Scientist: The target is a pyridoxamine 5'-phosphate oxidase N-terminal domain-containing protein from Pseudonocardiaceae: MDRPTFAVQDLLDESRLPASVATTSGRGNPALAMMWFVAEEGRFWFHTPVSDGAPSPFLAAARDNREVAVMVATFAPPDDVRQLRTSGPARLEAKDLARIRRIYERYIPGWSPDWAKHAASPDARLWSMSPDRGMAVTYPGLENRPVFRWTNPAEAPFSS

The starting design is a 75-residue minibinder: SEEEKKQQEAMAKAAKKKVEKTKEALRKSGASKLYEKILDLLLKELQEAAKNGDPAFGQILDALYSYIIQPLSQQ

Computed backbone of the complex, before any changes:
């Protein structure tokens, strides 16, 4: 299987890069947001508070196992333009404090009792999406493949 | 340095104003109060880093501004 010349796992492991996340609400309206994430065990993982008023379309999509799209990208031309786009079904996850901690630790410099209290809160949900298909995109090089696509989940260009 | 500390304190004050306006918008939209708690936690850590000259100030500031837009964009 061909792979892109840039290491997609390196992009996903870069600290401080958020994901752009999209879905369709239950009413069919598009929703797009930026979220903190971790890519582990072949999935993208997110932690989202439960709203009393306007429910999160992403938690609703996860509850209903609907499609979610995820993009992680750099944009510092000409030297650093790398993009991963993927989509697949979302699902709600059982509380997993270690996973939630790993989401936040990509962005914050240290873990504290206050962060642990938030991770344990029943008013936020852990959810994930499966990267069933997608593409990795960068500038053409001498011998690289500037676009790598997959439609088989086993061929996703990153690992847990 | 004393100059960096003054700059960080000013940036923390600007961040506080943005957090307060964000919290107002979140309340009007009915968003979860947990968004406000995370914003409060990040702001508290930012203010402590500015006070102490903590080298993590820049990372905390980036985390706050990375997070601050997320609740508004999800409503």

Where does it sit?

Colleague: Binder helices 2 and 3 cover a patch around target W36, P109 and W115. The loop before helix 2 meets target P49 to S51, and the end of helix 3 lies against the target strand carrying A33 to M35. All structures and binding outcomes here are computed, not measured.

Scientist: The starting design is our first template. G30 makes a backbone hydrogen bond to target S51, and E45 rests against target W115 and hydrogen-bonds to it. What does G30→N + E45→P do?

Colleague: The candidate scores far below the template, with no reliable placement on the target. Proline may disrupt helix 2, or the loop may need glycine's flexibility.

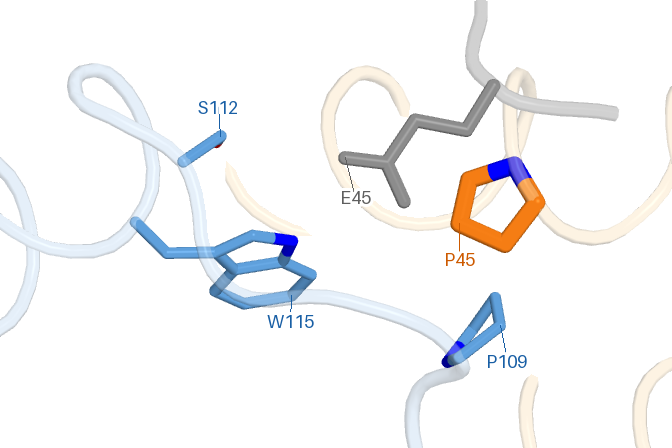
E45→P near target P109, S112 and W115, with the old side chain gray, the new one orange and target residues blue. Only one of the repeated predictions is pictured each time, with dashes for its possible hydrogen bonds; some don't hold up in repeat predictions, and the text doesn't count them.

Scientist: What about L34→F + Q59→E? L34 touches target P49, H118, D123 and A124, while Q59 touches target R16 and P109.

Colleague: It scores about level, so the template stays. F34 keeps leucine's partners and adds target S121, while E59 keeps only target P109. Binder K37 also reaches target H118 and forms a salt bridge with target D123. Gains and losses may cancel.

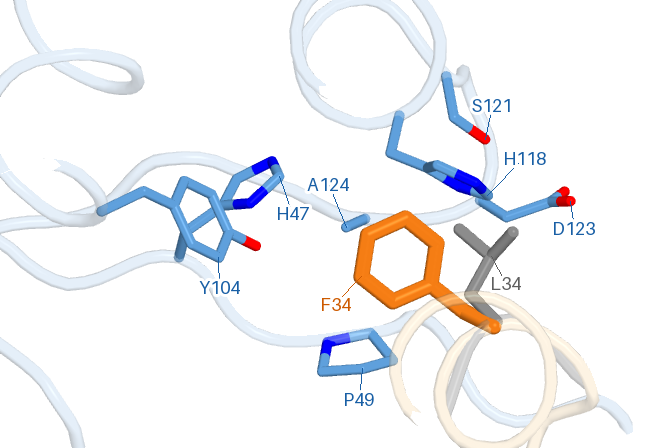
L34→F among target P49, H118, S121, D123 and A124.

Scientist: A63, in helix 3, lies against target W36. How does A63→E fare?

Colleague: Far below the template, and no convincing complex emerges. The replacement probably forces a larger, charged group into a tight hydrophobic space.

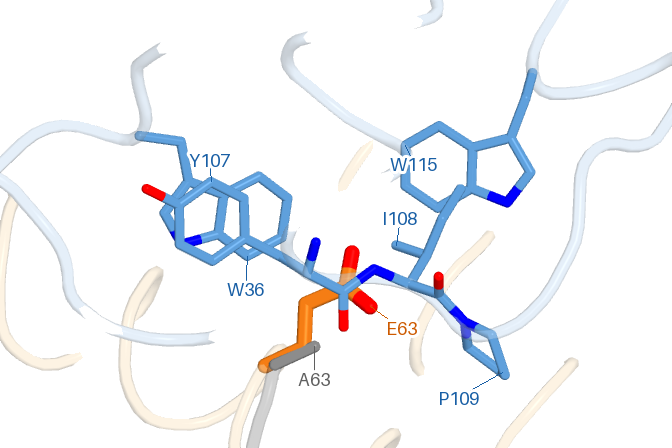
A63→E overlaid on the template's pose, near target W36, Y107 and I108.

Scientist: And L34→A + E45→W, changing the leucine beside target P49 and H118 and the glutamate on target W115?

Colleague: That scores below the template, with an uncertain binding position. Alanine may leave a gap, or tryptophan may fit poorly, but the two effects can't be separated.

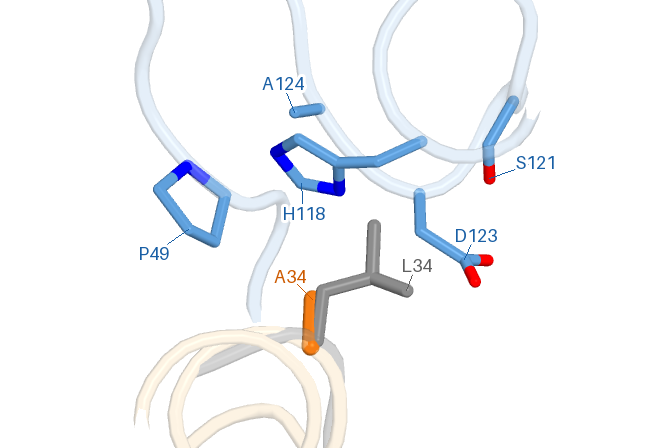
L34→A beside target P49, H118, D123 and A124.

Scientist: K37 has no steady partner in the template, and Q59 touches target R16 and P109. What comes of K37→D + Q59→R?

Colleague: This candidate scores above the template and takes its place. D37 touches target H118. R59 keeps glutamine's partners and hydrogen-bonds to the backbone of target R106, Y107 and I108. Those bonds may offset the repulsion from positive target R16, though D37 could also contribute.

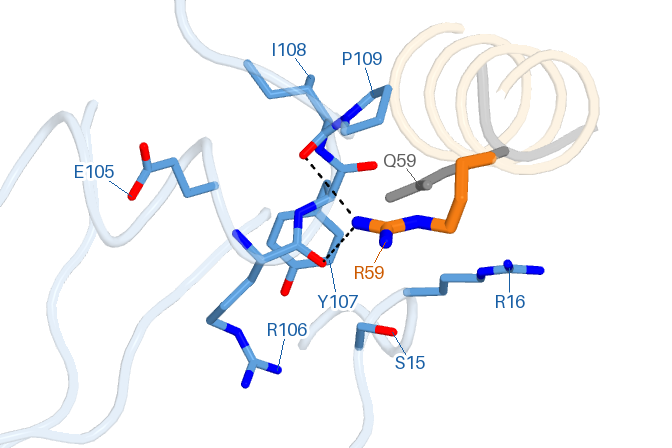
Q59→R with target R16 and R106 to P109.

Scientist: Next is G30→L + S73→L. G30 bonds to target S51, and S73 only grazes target L32, A33 and M34.

Colleague: It falls far below the template and has no dependable pose. Both candidates that replace G30 fare badly, which suggests the loop prefers glycine, but neither changes it alone.

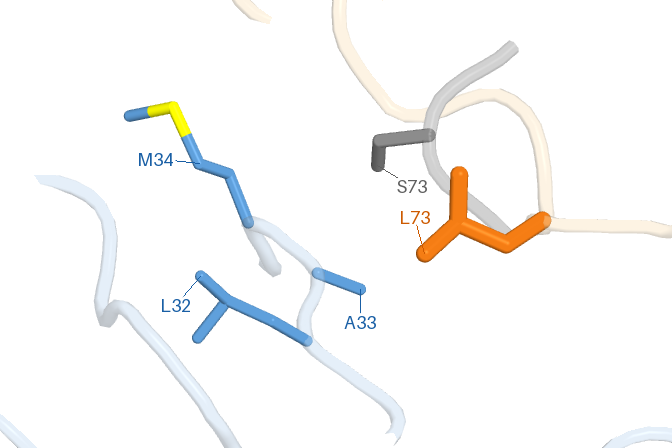
S73→L overlaid on the template's pose, beside target L32, A33 and M34.

Scientist: What does S73→T alone make of that faint contact with the strand?

Colleague: It scores above the template and is carried forward. T73 rests on target A33 and hydrogen-bonds to the backbone of target M34, although binder Q70 stops packing against target W36. Threonine keeps serine's hydroxyl and adds a methyl group, which probably seats it better on the strand.

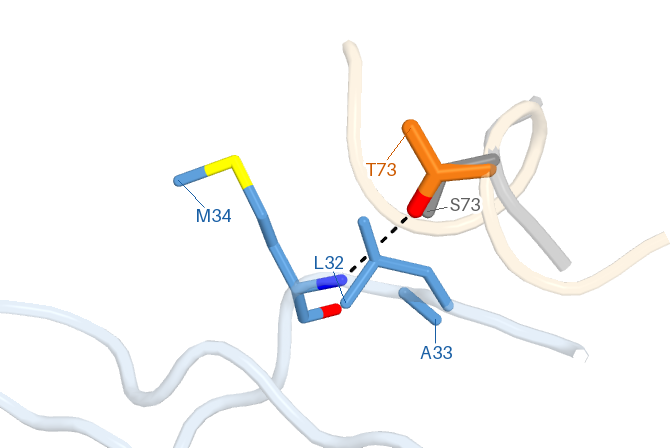
S73→T beside target L32, A33 and M34.

Scientist: I38 now touches target Y104, W115 and H118, and I60 touches target P109. How about I38→V + I60→W?

Colleague: The pair scores far above the template and becomes the new one. V38 gives up target Y104, while W60 spreads across target I108, P109, G110 and W115. The broad indole ring plausibly fills space that isoleucine leaves open. The smaller valine may make room for it, so neither gets sole credit.

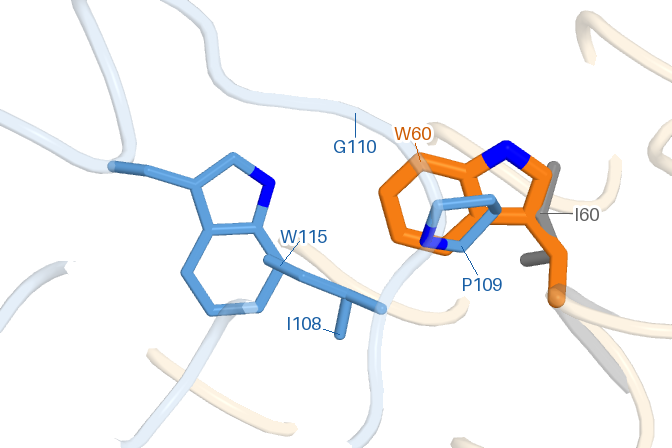
I60→W with target I108, P109, G110 and W115.

Scientist: A14, in helix 1, makes no lasting target contact. What happens with A14→E?

Colleague: The score is essentially unchanged, and alanine stays. Glutamate finds no partner either, presumably because this position lies away from the interface.

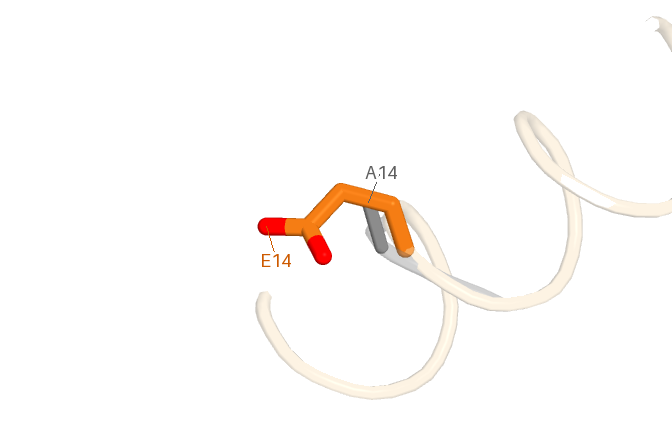
A14→E, with no target residue close enough to draw.

Scientist: In this template S32 touches target S51, and Y35 touches target P49. What about S32→N + Y35→Q?

Colleague: That lands far below the template. Yet both new residues touch target P49, and N32 also touches target V50 and bonds to its backbone. Binder I69 and Q70 gain packing on target M34 and W36 respectively, while G30 loses its bond to target S51. These contacts don't readily explain the drop, though glutamine may cover the proline less well than an aromatic ring does.

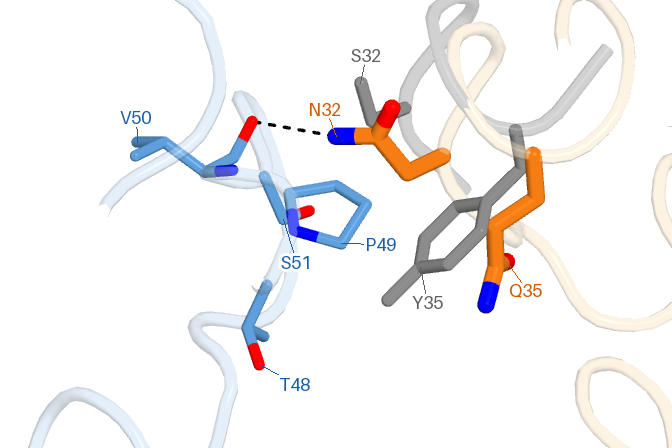
S32→N + Y35→Q along target T48 to S51.

Scientist: Consider L41→Q + E45→D. L41 lies against target D114 and W115, and E45 both touches and bonds to that tryptophan.

Colleague: It scores below the template. Q41 keeps leucine's partners and adds target H118, while D45 keeps the bond but loses the packing. Elsewhere, binder L34 loses target D123, and R59 regains a backbone bond to target Y107. Less nonpolar cover over target W115 is a likely cost.

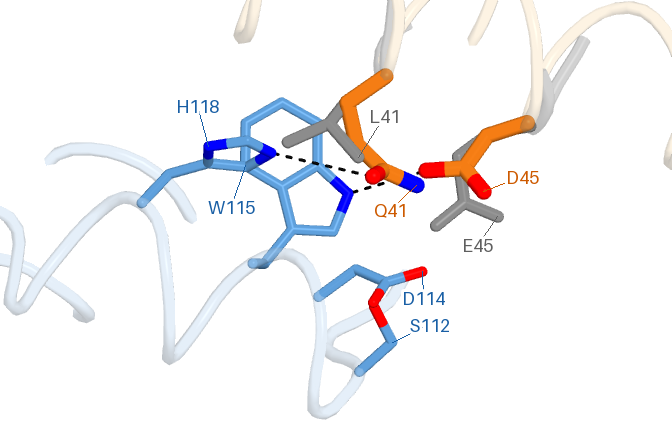
L41→Q + E45→D near target D114, W115 and H118.

Scientist: L42 contacts both target W36 and W115. Where does L42→E come out?

Colleague: Far below the template, without a trustworthy pose. Burying a carboxylate between two tryptophans would strip away its water with no counter-charge to compensate, which probably explains it.

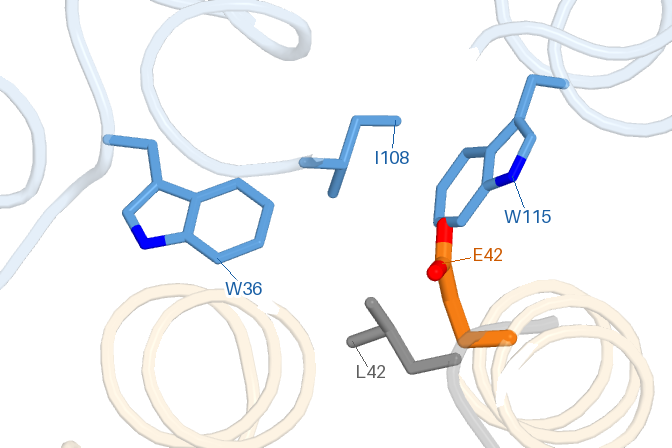
L42→E overlaid on the template's pose, among target W36, I108 and W115.

Scientist: S66 and Y67 both touch target W36, and S66 hydrogen-bonds to it. What does S66→D + Y67→D give?

Colleague: A score far below the template, and the prediction settles on no clear arrangement. Adjacent negative charges likely suit that aromatic surface poorly, and aspartate may also weaken helix 3.

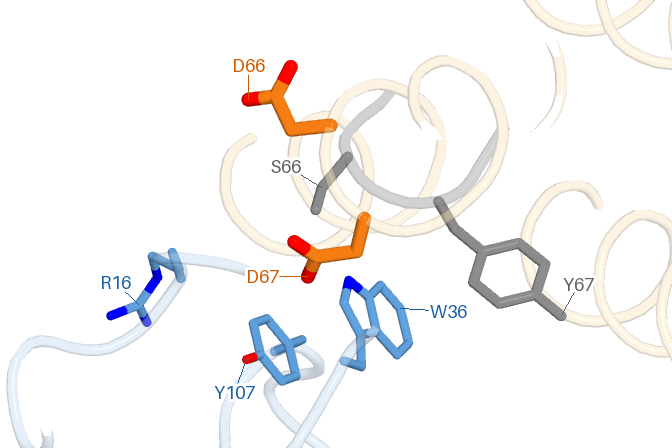
S66→D + Y67→D overlaid on the template's pose, near target R16, W36 and Y107.

Scientist: Back at the glutamate bonded to target W115, what about E45→Q alone?

Colleague: It roughly ties with the template, which keeps E45. Q45 merely brushes target S112 and W115, so the hydrogen bond seems dispensable. Losing that bond alone is therefore unlikely to explain the earlier drops involving this position.

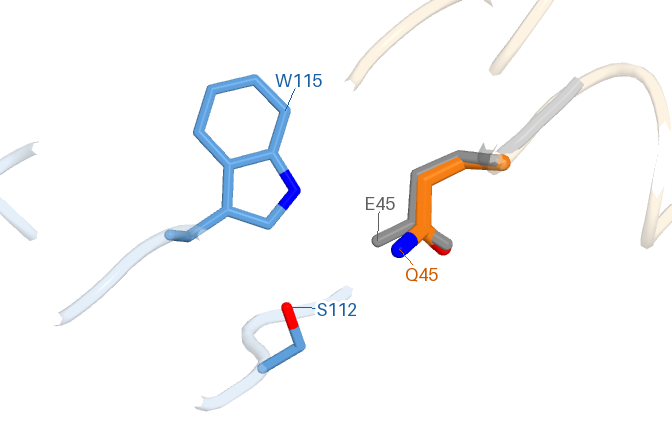
E45→Q beside target S112 and W115.

Scientist: P71 has no steady partner, while Q74 touches target A33 and M35 and bonds to the backbone of target M34. How does P71→A + Q74→E do?

Colleague: It scores above the template, and both replacements are kept. E74 touches target M35 and T48, hydrogen-bonding to the latter. Binder S32 gains target P49 and I69 gains target M34, while G30 loses its bond to target S51. A71 has no steady contact, but removing proline may regularize helix 3, so either replacement could be responsible.

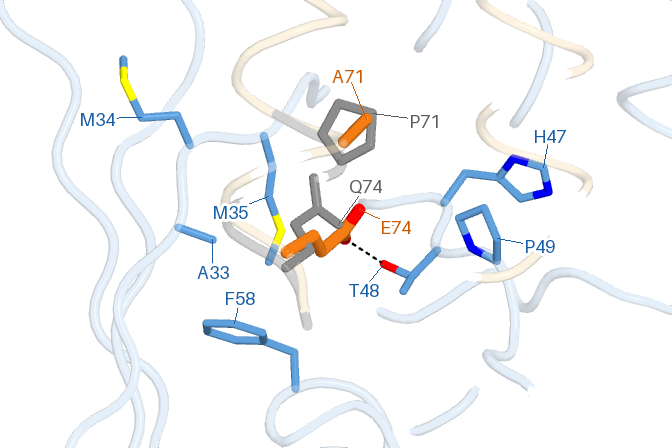
P71→A + Q74→E near target A33, M34, M35 and T48.

Scientist: And A31→S + L41→K? A31 skims target S51, and L41 lies on target D114 and W115.

Colleague: This one comes in below the template. S31 has no steady contact, and K41 keeps leucine's partners. However, binder K44 loses its salt bridge to target D114, and W60 and S66 lose packing on target G110 and W36 respectively. Lysine may compete with K44. Both polar replacements of L41 accompany drops, though neither is tested alone.

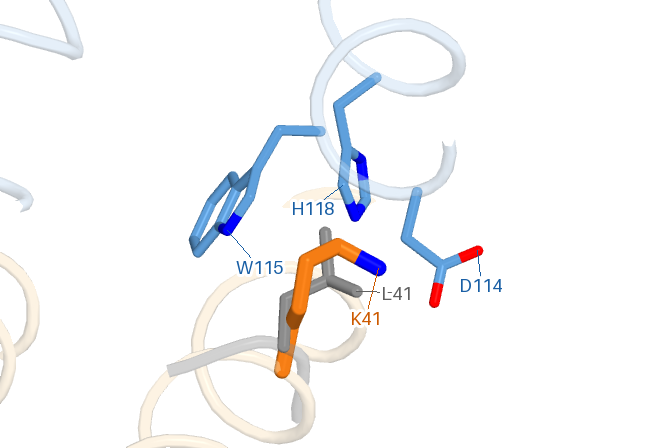
L41→K beside target D114, W115 and H118.

Scientist: R59 now touches target P109 and sits near the like charge of target R16, while Y67 rests on target W36. What about R59→L + Y67→W?

Colleague: It scores on a par with the template and isn't adopted. L59 touches target R16 and P109, and W67 stays on target W36. Binder L42 loses target W36, and E74 loses target T48. Relief of charge repulsion may balance those losses.

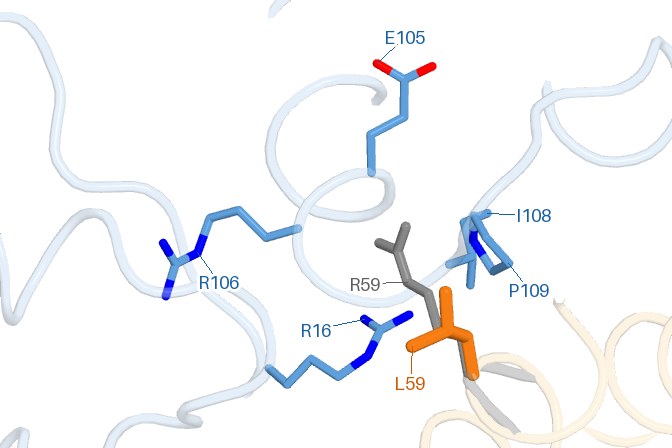
R59→L near target R16, I108 and P109.

Scientist: Which design is best overall?

Colleague: The one carrying K37→D + I38→V + Q59→R + I60→W + P71→A + S73→T + Q74→E. It scores far above the start, with a confidently predicted interface. Its sequence is: SEEEKKQQEAMAKAAKKKVEKTKEALRKSGASKLYEDVLDLLLKELQEAAKNGDPAFGRWLDALYSYIIQALTEQ

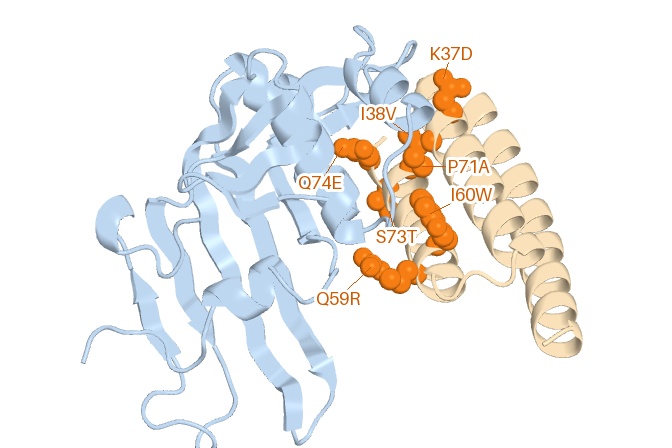
The final complex, with the target pale blue, the binder pale orange and side chains that differ from the start as orange spheres.

Scientist: So what does this target want from a binder?

Colleague: The predictions favor a nonpolar core over target W36, P109 and W115. On the binder, that means leucine at 42, small alanine at 63, and tryptophan at 60 together with valine at 38. Leucine at 41 and an aromatic ring at 67 also seem suitable, as do a large hydrophobic residue at 34 and tyrosine at 35 against target P49, although that evidence comes from paired replacements.

Along the target strand, they favor threonine at binder position 73, and alanine at 71 paired with a glutamate at 74 that reaches target T48. Binder D37 and R59 help as a pair, but position 59 appears tolerant, and 45 accepts glutamine.

The clearest thing to avoid is negative charge facing target W36, at binder 42, at 63, or at 66 and 67 together. More tentatively, the predictions disfavor replacing G30, shrinking L34, changing S32 and Y35 to amides, making 41 polar, or putting proline into helix 2.